A nanobody against a CHAP domain, swap by swap

The starting design was a nanobody modelled against a CHAP domain-containing protein from Bacillota, resting on a helical patch and some neighboring strands. All structures and outcomes here come from computational prediction, and none from an assay.

Target sequence: MSTPIKKQQPNYHTKNNCTWYVHNKRNQTKRYLPSSFTDAKNWLNEAKRAGFATGKKPIAGSILQTSKGGGGYGHVAFVEKVNKNGSIKISEYNYNVRLGYGTRTLTKKQAAQYNYIY

Starting nanobody: QVQLQESGGGLVQAGGSLRLSCAASGRTSILDAMGWFRKAPGKEREFVAAILLFIDDTYYADSVKGRFAFSRDNAKNTVYLQMNSLKPEDTAVYYCVAPLIAETPFDREEHYDYWGQGTQVTVSS

Predicted complex (target, then binder):
């Protein structure tokens, strides 16, 4: 994967929100994001405008994104692993643990319901 | 691969303090978390604490909350566990642990891929 952002950017997202976590995780894995991304629901379009590749296929290191849920703000998570059967492991904040860290394994069918930012 | 080396164990009186160290070596850039388990005689290994390294989010077993605290030296890939107000029931071999992926819940042994050799902590009454 290649990112259009070449160096770490400040994280202005509210601490412990899903966007805050994913921005930090992308910094940690050197897959930087702009500081200008807003609510999770907007991230797909914001990423396209910023020059990121996007798609429906999960890839390790990519962002799972949806405009649904999150109390109207959407949700983002980090794809930790893609298994051979198409299931994925994701890490996230503020999904099952309010304002906290959690992981989920999604089936191939479940993973296909989301957008991915590369 | 990652190697974990504990140090700082020893004998201390009840009410005292110790600081455990865990130094990681090898491909440490892949580590997002580190933690501690302990094994007391006659007991199962139990979770003590974990930290998400890149955001310093910490998790503690209820039995140690408020008494144990993480700190770290970023330059040395080393985490420290400050253990205060020690009790005889804290007597155990303490193992530094690290996962390939920081999976929840943190208190399951099978979520940790790398284990140190352990350091003995003995708290006398």
């Amino acid at each position: 994967m290649s990112t259009p952002i070449k160096k770490q950017q400040p994280n202005y997202h509210t601490k412990n929100n899903c966007t805050w976590y994913v921005h930090n995780k992308r910094n940690q894995t050197k897959r930087y994001l702009p500081s200008s991304f807003t609510d999770a629901k907007n991230w797909l379009n914001e990423a396209k405008r910023a020059g990121f590749a996007t798609g429906k296929k999960p890839i390790a290191g990519s962002i799972l994104q949806t405009s649904k849920g999150g109390g109207g703000y959407g949700h983002v998570a980090f794809v930790e692993k893609v298994n051979k059967n198409g299931s994925i492991k994701i890490s996230e904040y503020n999904y099952n643990v309010r304002l906290g860290y959690g992981t989920r394994t999604l089936t191939k069918k479940q993973a296909a319901q989301y957008n991915y930012i590369y | 691969q990652v190697q974990l080396q504990e140090s700082g164990g020893g004998l201390v009186q009840a009410g005292g303090s110790l600081r455990l160290s865990c130094a990681a070596s090898g491909r440490t850039s892949i580590l997002d978390a580190m933690g501690w388990f302990r094994k007391a005689p006659g007991k199962e290994r139990e979770f003590v604490a974990a930290i998400l390294l890149f955001i310093d989010d910490t998790y503690y077993a209820d039995s140690v909350k408020g008494r144990f605290a993480f700190s770290r030296d970023n330059a040395k890939n080393t985490v420290y566990l400050q253990m205060n107000s020690l009790k005889p029931e804290d007597t155990a071999v303490y193992y530094c642990v690290a996962p390939l992926i920081a999976e929840t819940p943190f208190d399951r042994e099978e979520h940790y891929d790398y284990w140190g050799q352990g350091t003995q902590v003995t708290v006398s009454s």

Numbering runs sequentially along each chain, without an antibody scheme. The binder's CDR2 covered the helical patch: Phe54 lay against target Tyr21, Asn24, Lys25 and Gln28, and Ile55 against target Trp20, Asn24 and Tyr93, while Asp57 hydrogen-bonded to that same Tyr93. CDR1's Asp32 formed a salt bridge with target Lys25, though close to the like-charged target Glu80.

On the strands, the binder's Leu52, Ala102, Thr104 and Phe106 gathered around target Tyr101. Binder Ile101 touched target Glu80 and Lys81, and binder Glu103 paired with target Lys89.

The first variant carried Leu52→Ile/Ile55→Leu/Ala102→Pro, and its predicted binding strength was higher than the starting design's. Ile52 stayed against target Tyr101, while Leu55 kept the old contacts and also reached target Tyr21. Pro102 preserved the packing and backbone hydrogen bond to target Tyr101, and may have stiffened the loop. Nearby, binder Ile101 shifted from target Lys81 to Lys89, and binder Glu103 gained a hydrogen bond to target Thr103 as binder Thr104 lost contacts. No single swap could be credited, and all three were carried forward.

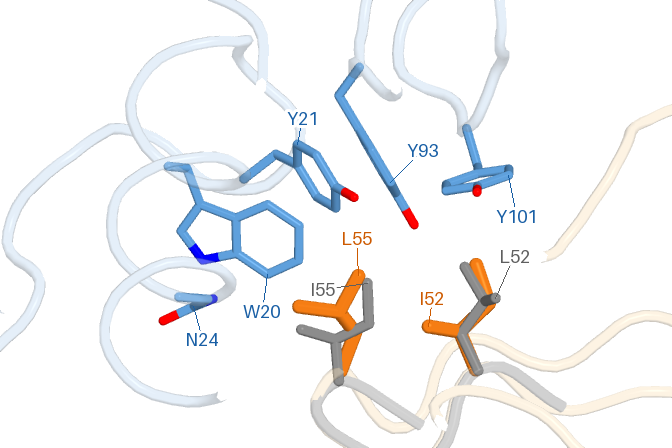
Ile55→Leu and Leu52→Ile beside target Trp20, Tyr21, Tyr93 and Tyr101, with old side chains gray, new ones orange and target residues blue. These views use one predicted model apiece and draw its polar contacts as dashes; the description keeps to bonds found in a majority of the models.

Against the best design so far, Ile30→Val/Glu103→Tyr was predicted to make a far poorer binder. Neither residue at binder position 30 held a steady contact. Tyr103 leaned on target Lys89 but gave up the salt bridge to it and the hydrogen bond to target Thr103. Binder Thr104 regained hydrogen bonds to that threonine, apparently too little to replace the charge pair.

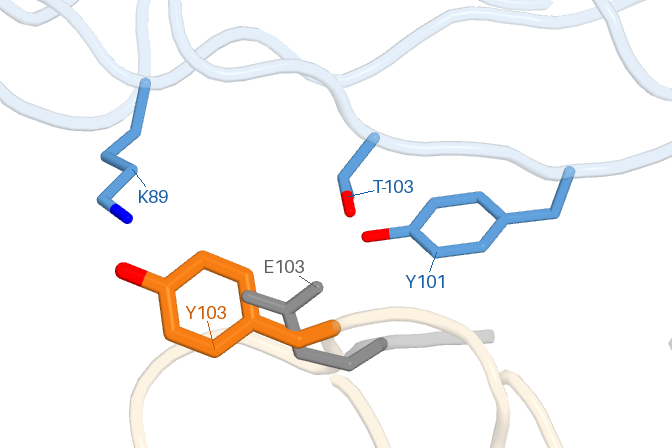
Glu103→Tyr with target Lys89, Tyr101 and Thr103.

With Pro102→Ile/Phe106→Gly in the sequence, affinity was expected to be much lower. The model could not place this variant confidently, so its new contacts were unknown. Both original residues had pressed against target Tyr101. Glycine removes an aromatic ring entirely and isoleucine is bulkier than proline, so either could have unsettled that packing.

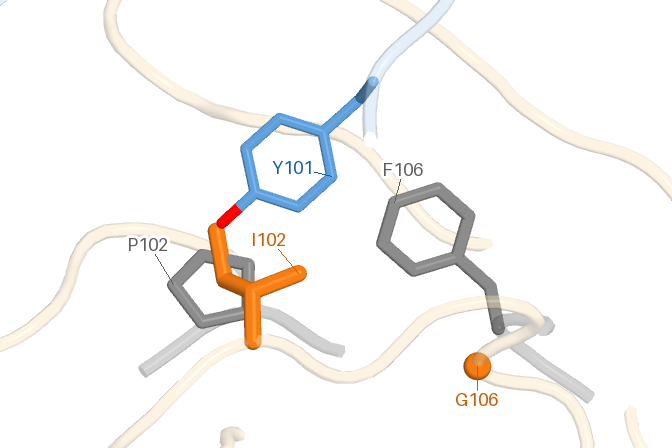
Pro102→Ile and Phe106→Gly around target Tyr101.

Taken together, Leu55→Asp/Ile101→Val/Thr104→Ser appeared in the model to disfavor binding strongly, and no reliable pose emerged. Aspartate put a charge where leucine had nestled among target Trp20, Tyr21 and Tyr93, a plausible cost. The other swaps trimmed side chains that had touched target Glu80, Lys89 and Tyr101.

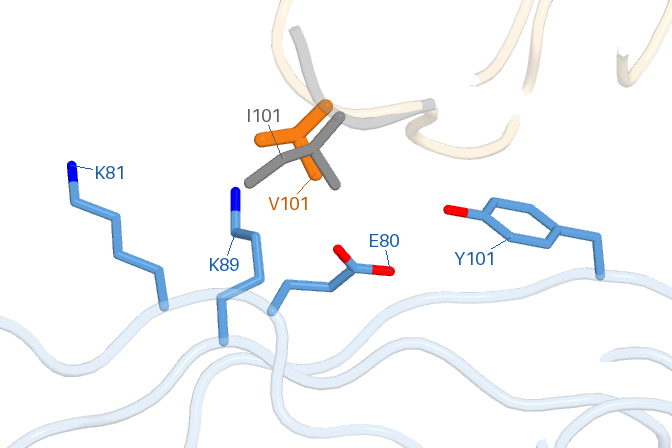
Ile101→Val, laid onto the earlier design's pose, with target Glu80, Lys81, Lys89 and Tyr101.

Variant Phe54→Lys/Leu55→Ile/Thr104→Val was predicted to lower affinity sharply. Its placement was uncertain. Isoleucine at 55 had worked in the starting design, making it a less likely culprit. Lysine replaced the ring lying across the helical patch and could have brought a positive charge near target Lys25, while valine removed a hydroxyl from the residue beside target Tyr101.

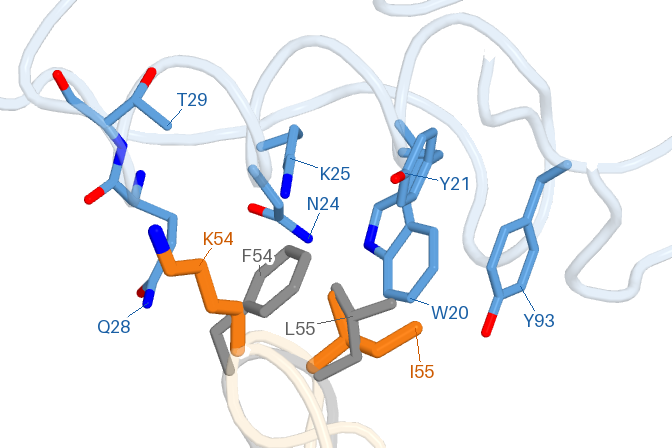
Leu55→Ile and Phe54→Lys, laid onto the earlier design's pose, with target Trp20, Tyr21, Asn24, Lys25 and Gln28.

Computed binding strength for Phe54→Val/Phe106→Lys was far below that of the best design so far. The model settled on no clear arrangement. Aromatic rings were lost from both the helical patch and the contact with target Tyr101. Valine is hydrophobic, but probably too small to span the surface from target Tyr21 to Gln28.

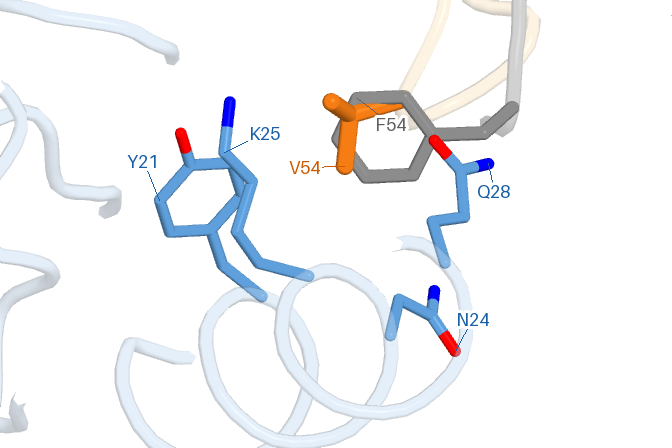
Phe54→Val with target Tyr21, Asn24, Lys25 and Gln28.

Next, Leu31→Asn/Leu55→Asn/Asp57→Leu was predicted to leave the nanobody a much poorer binder, with no dependable pose. Leu31 had only grazed target Gln28, so the CDR2 swaps seemed the likelier cause. Asparagine offers a polar amide to the aromatic surface that Leu55 had covered, and a leucine side chain cannot reproduce Asp57's hydrogen bond to target Tyr93.

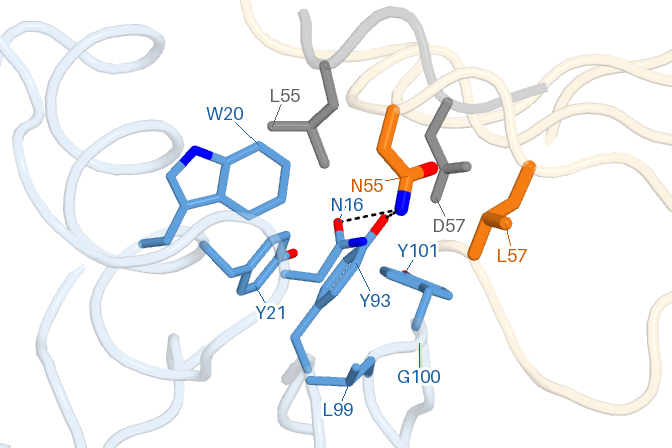
Leu55→Asn and Asp57→Leu near target Trp20, Tyr21, Tyr93 and Tyr101.

Once Tyr59→His/Glu103→Asp was in place, affinity was expected to be higher. Binder Tyr59 had brushed target Tyr93 and Tyr101, whereas His59 made no lasting contact. Asp103 kept both the salt bridge to target Lys89 and the hydrogen bond to target Thr103. A shorter acid may give up less flexibility to make those bonds, but the contacts alone did not explain the gain. Both swaps were kept.

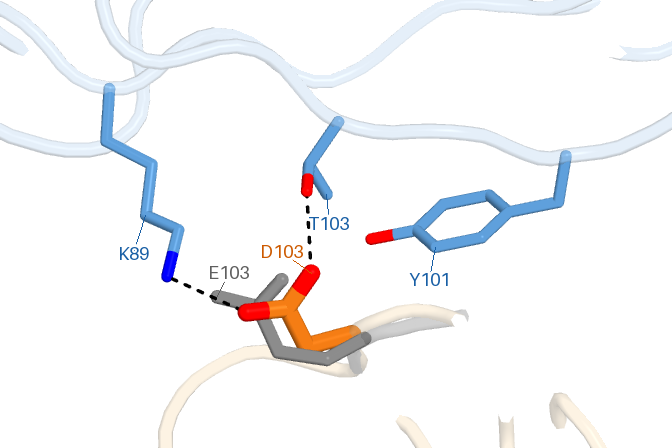
Glu103→Asp with target Lys89, Tyr101 and Thr103.

As a set, Leu55→Arg/Asp57→Ser/Pro102→His appeared to weigh heavily against predicted binding. The model gave no trustworthy placement. Arginine brought a long, charged side chain to leucine's aromatic surroundings, serine may have been too short to reach target Tyr93, and histidine may have crowded proline's place against target Tyr101.

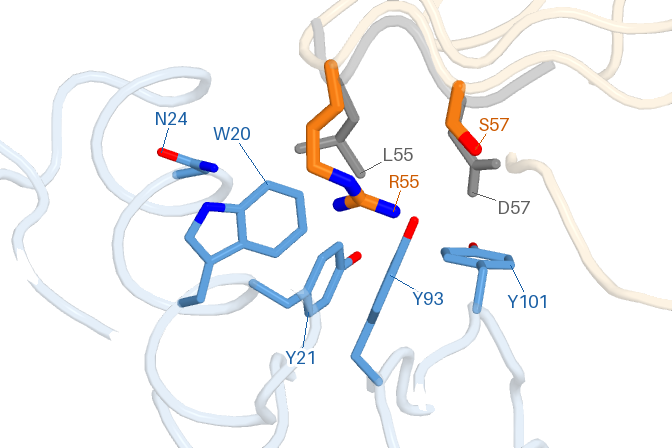
Leu55→Arg and Asp57→Ser, laid onto the earlier design's pose, with target Trp20, Tyr21, Asn24 and Tyr93.

The model classed Phe54→Ser/Asp57→Val as strongly affinity-lowering, and could not dock it with confidence. Serine has little surface to offer the helical patch, and valine has no side-chain group to hydrogen-bond with target Tyr93. CDR2 therefore probably lost both packing and a polar anchor.

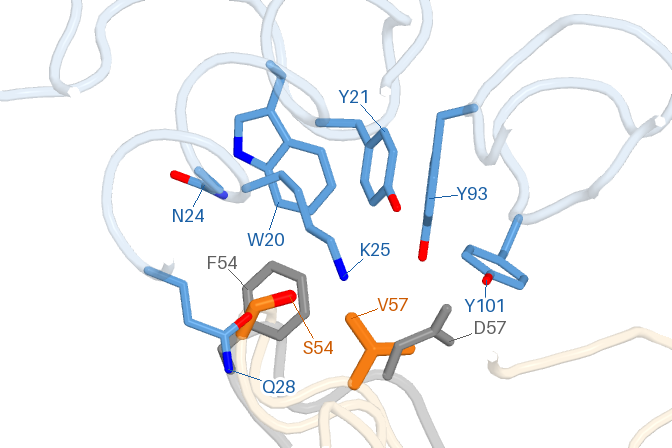
Phe54→Ser and Asp57→Val with target Tyr21, Asn24, Lys25, Gln28 and Tyr93.

Binding strength for Phe54→His/Leu55→Trp/Asp103→Arg was predicted to be far lower than for the best design so far. The pose was again unresolved. Arginine would face target Lys89 with a like charge where there had been a salt bridge. In CDR2, histidine is smaller and more polar than phenylalanine, and tryptophan may have been too large for leucine's place.

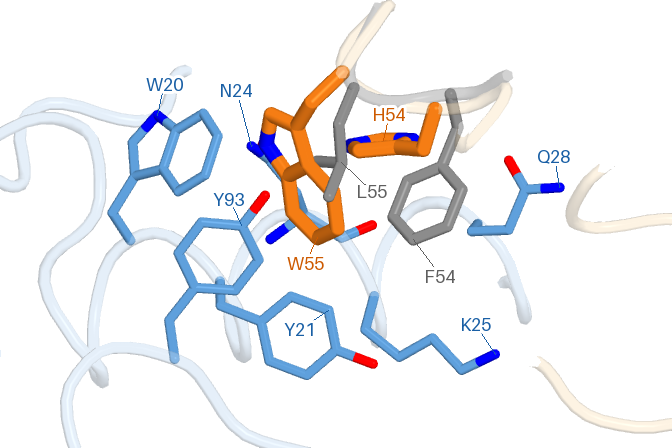
Leu55→Trp and Phe54→His, laid onto the earlier design's pose, with target Trp20, Tyr21, Asn24, Lys25 and Tyr93.

Leu31→Ser/Asp103→Tyr was predicted to make a much weaker binder. Ser31 turned a glancing contact with target Gln28 into a hydrogen bond, and binder Thr104 gained hydrogen bonds to target Thr103. However, Tyr103 merely rested on target Lys89, losing the salt bridge and its own hydrogen bond, and binder Ile101 slipped off that lysine. A second drop with tyrosine here, alongside a different partner swap, suggested that the acid mattered more than the added bonds.

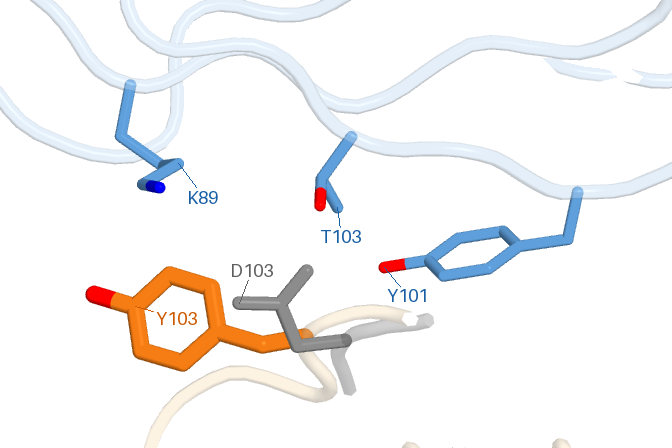
Asp103→Tyr with target Lys89, Tyr101 and Thr103.

With Phe54→Asn/Pro102→Phe, expected affinity fell steeply, and the model found no convincing pose. Asparagine lacks the broad nonpolar face that had covered the helical patch. Binder position 102 had accommodated alanine and proline against target Tyr101, so phenylalanine, like isoleucine and histidine, may have been too bulky.

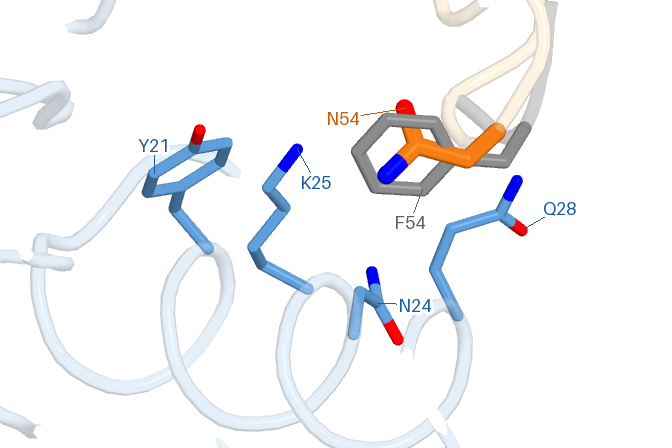
Phe54→Asn, laid onto the earlier design's pose, with target Tyr21, Asn24, Lys25 and Gln28.

In combination, Phe54→Tyr/Leu55→His/Thr104→Tyr appeared to disfavor modelled binding by a wide margin. No firm placement was available to show why. Tyrosine at 54 adds only a hydroxyl, but it came with a polar ring in place of Leu55 and a much larger residue beside target Tyr101, so its own effect stayed unknown.

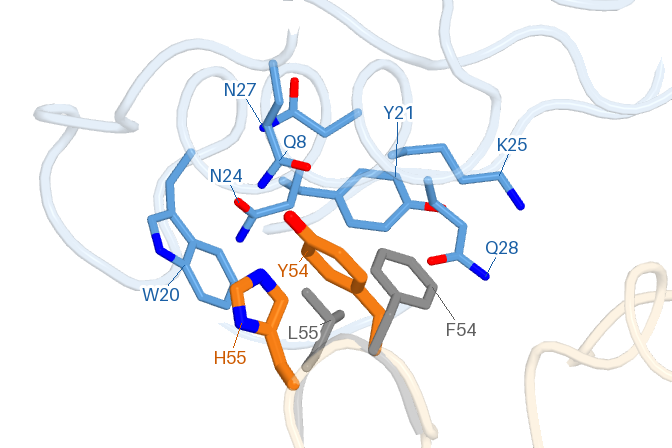
Phe54→Tyr and Leu55→His with target Trp20, Tyr21, Asn24, Lys25 and Gln28.

Variant Leu100→Asp/Phe106→Trp was predicted to enhance affinity. Binder position 100 had no steady contact before or after. Trp106 took over the packing against target Tyr101, while binder Thr104 lost its contact with that ring. The broader indole may cover the tyrosine better, although a contribution from Asp100 could not be excluded. Both swaps were retained.

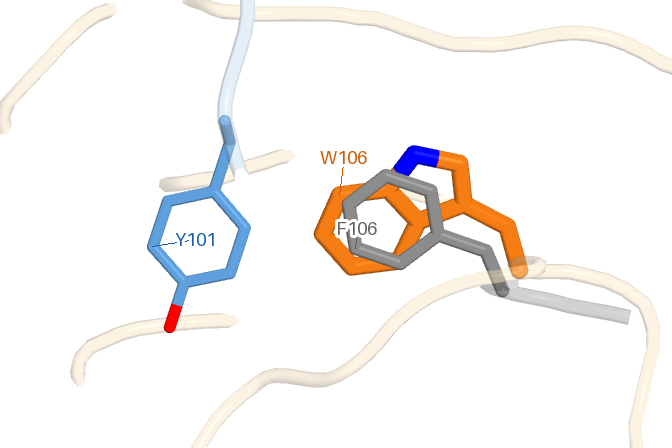
Phe106→Trp against target Tyr101.

That variant was the best overall, with a confidently modelled interface and far better predicted binding than the start. It combined Leu52→Ile/Ile55→Leu/Tyr59→His/Leu100→Asp/Ala102→Pro/Glu103→Asp/Phe106→Trp.

Final nanobody: QVQLQESGGGLVQAGGSLRLSCAASGRTSILDAMGWFRKAPGKEREFVAAIILFLDDTHYADSVKGRFAFSRDNAKNTVYLQMNSLKPEDTAVYYCVAPDIPDTPWDREEHYDYWGQGTQVTVSS

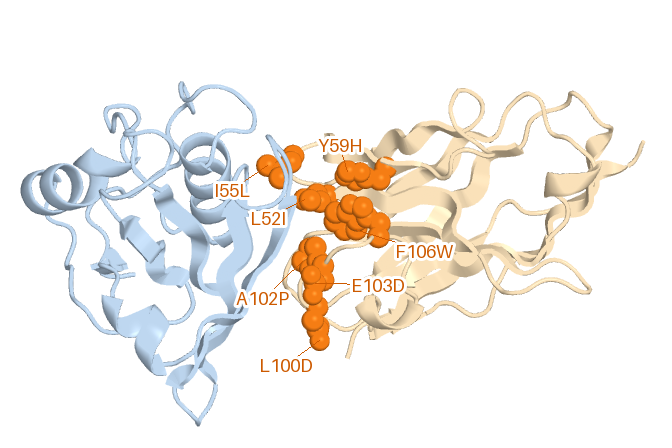
The whole final complex, with the target pale blue, the binder pale orange and side chains that differ from the start as orange spheres.

Since swaps always came in groups, the preferences at individual positions are inferences. On the helical patch, the predictions favor phenylalanine at binder position 54 and a medium aliphatic residue such as leucine at 55, with Asp57 bonding to target Tyr93. Around target Tyr101, they favor an aliphatic residue at 52, a compact one such as proline at 102, and an aromatic one such as tryptophan at 106. They also favor an acid at binder position 103 to engage target Lys89 and Thr103. Binder Ile101, against target Glu80 and Lys89, and binder Asp32, paired with target Lys25 but never varied, complete the interface.

The predictions argue against replacing the binder's Phe54 or Asp57, putting polar, charged or oversized residues at 55, adding bulk at 102, removing the ring at 106, or giving up the negative charge at 103.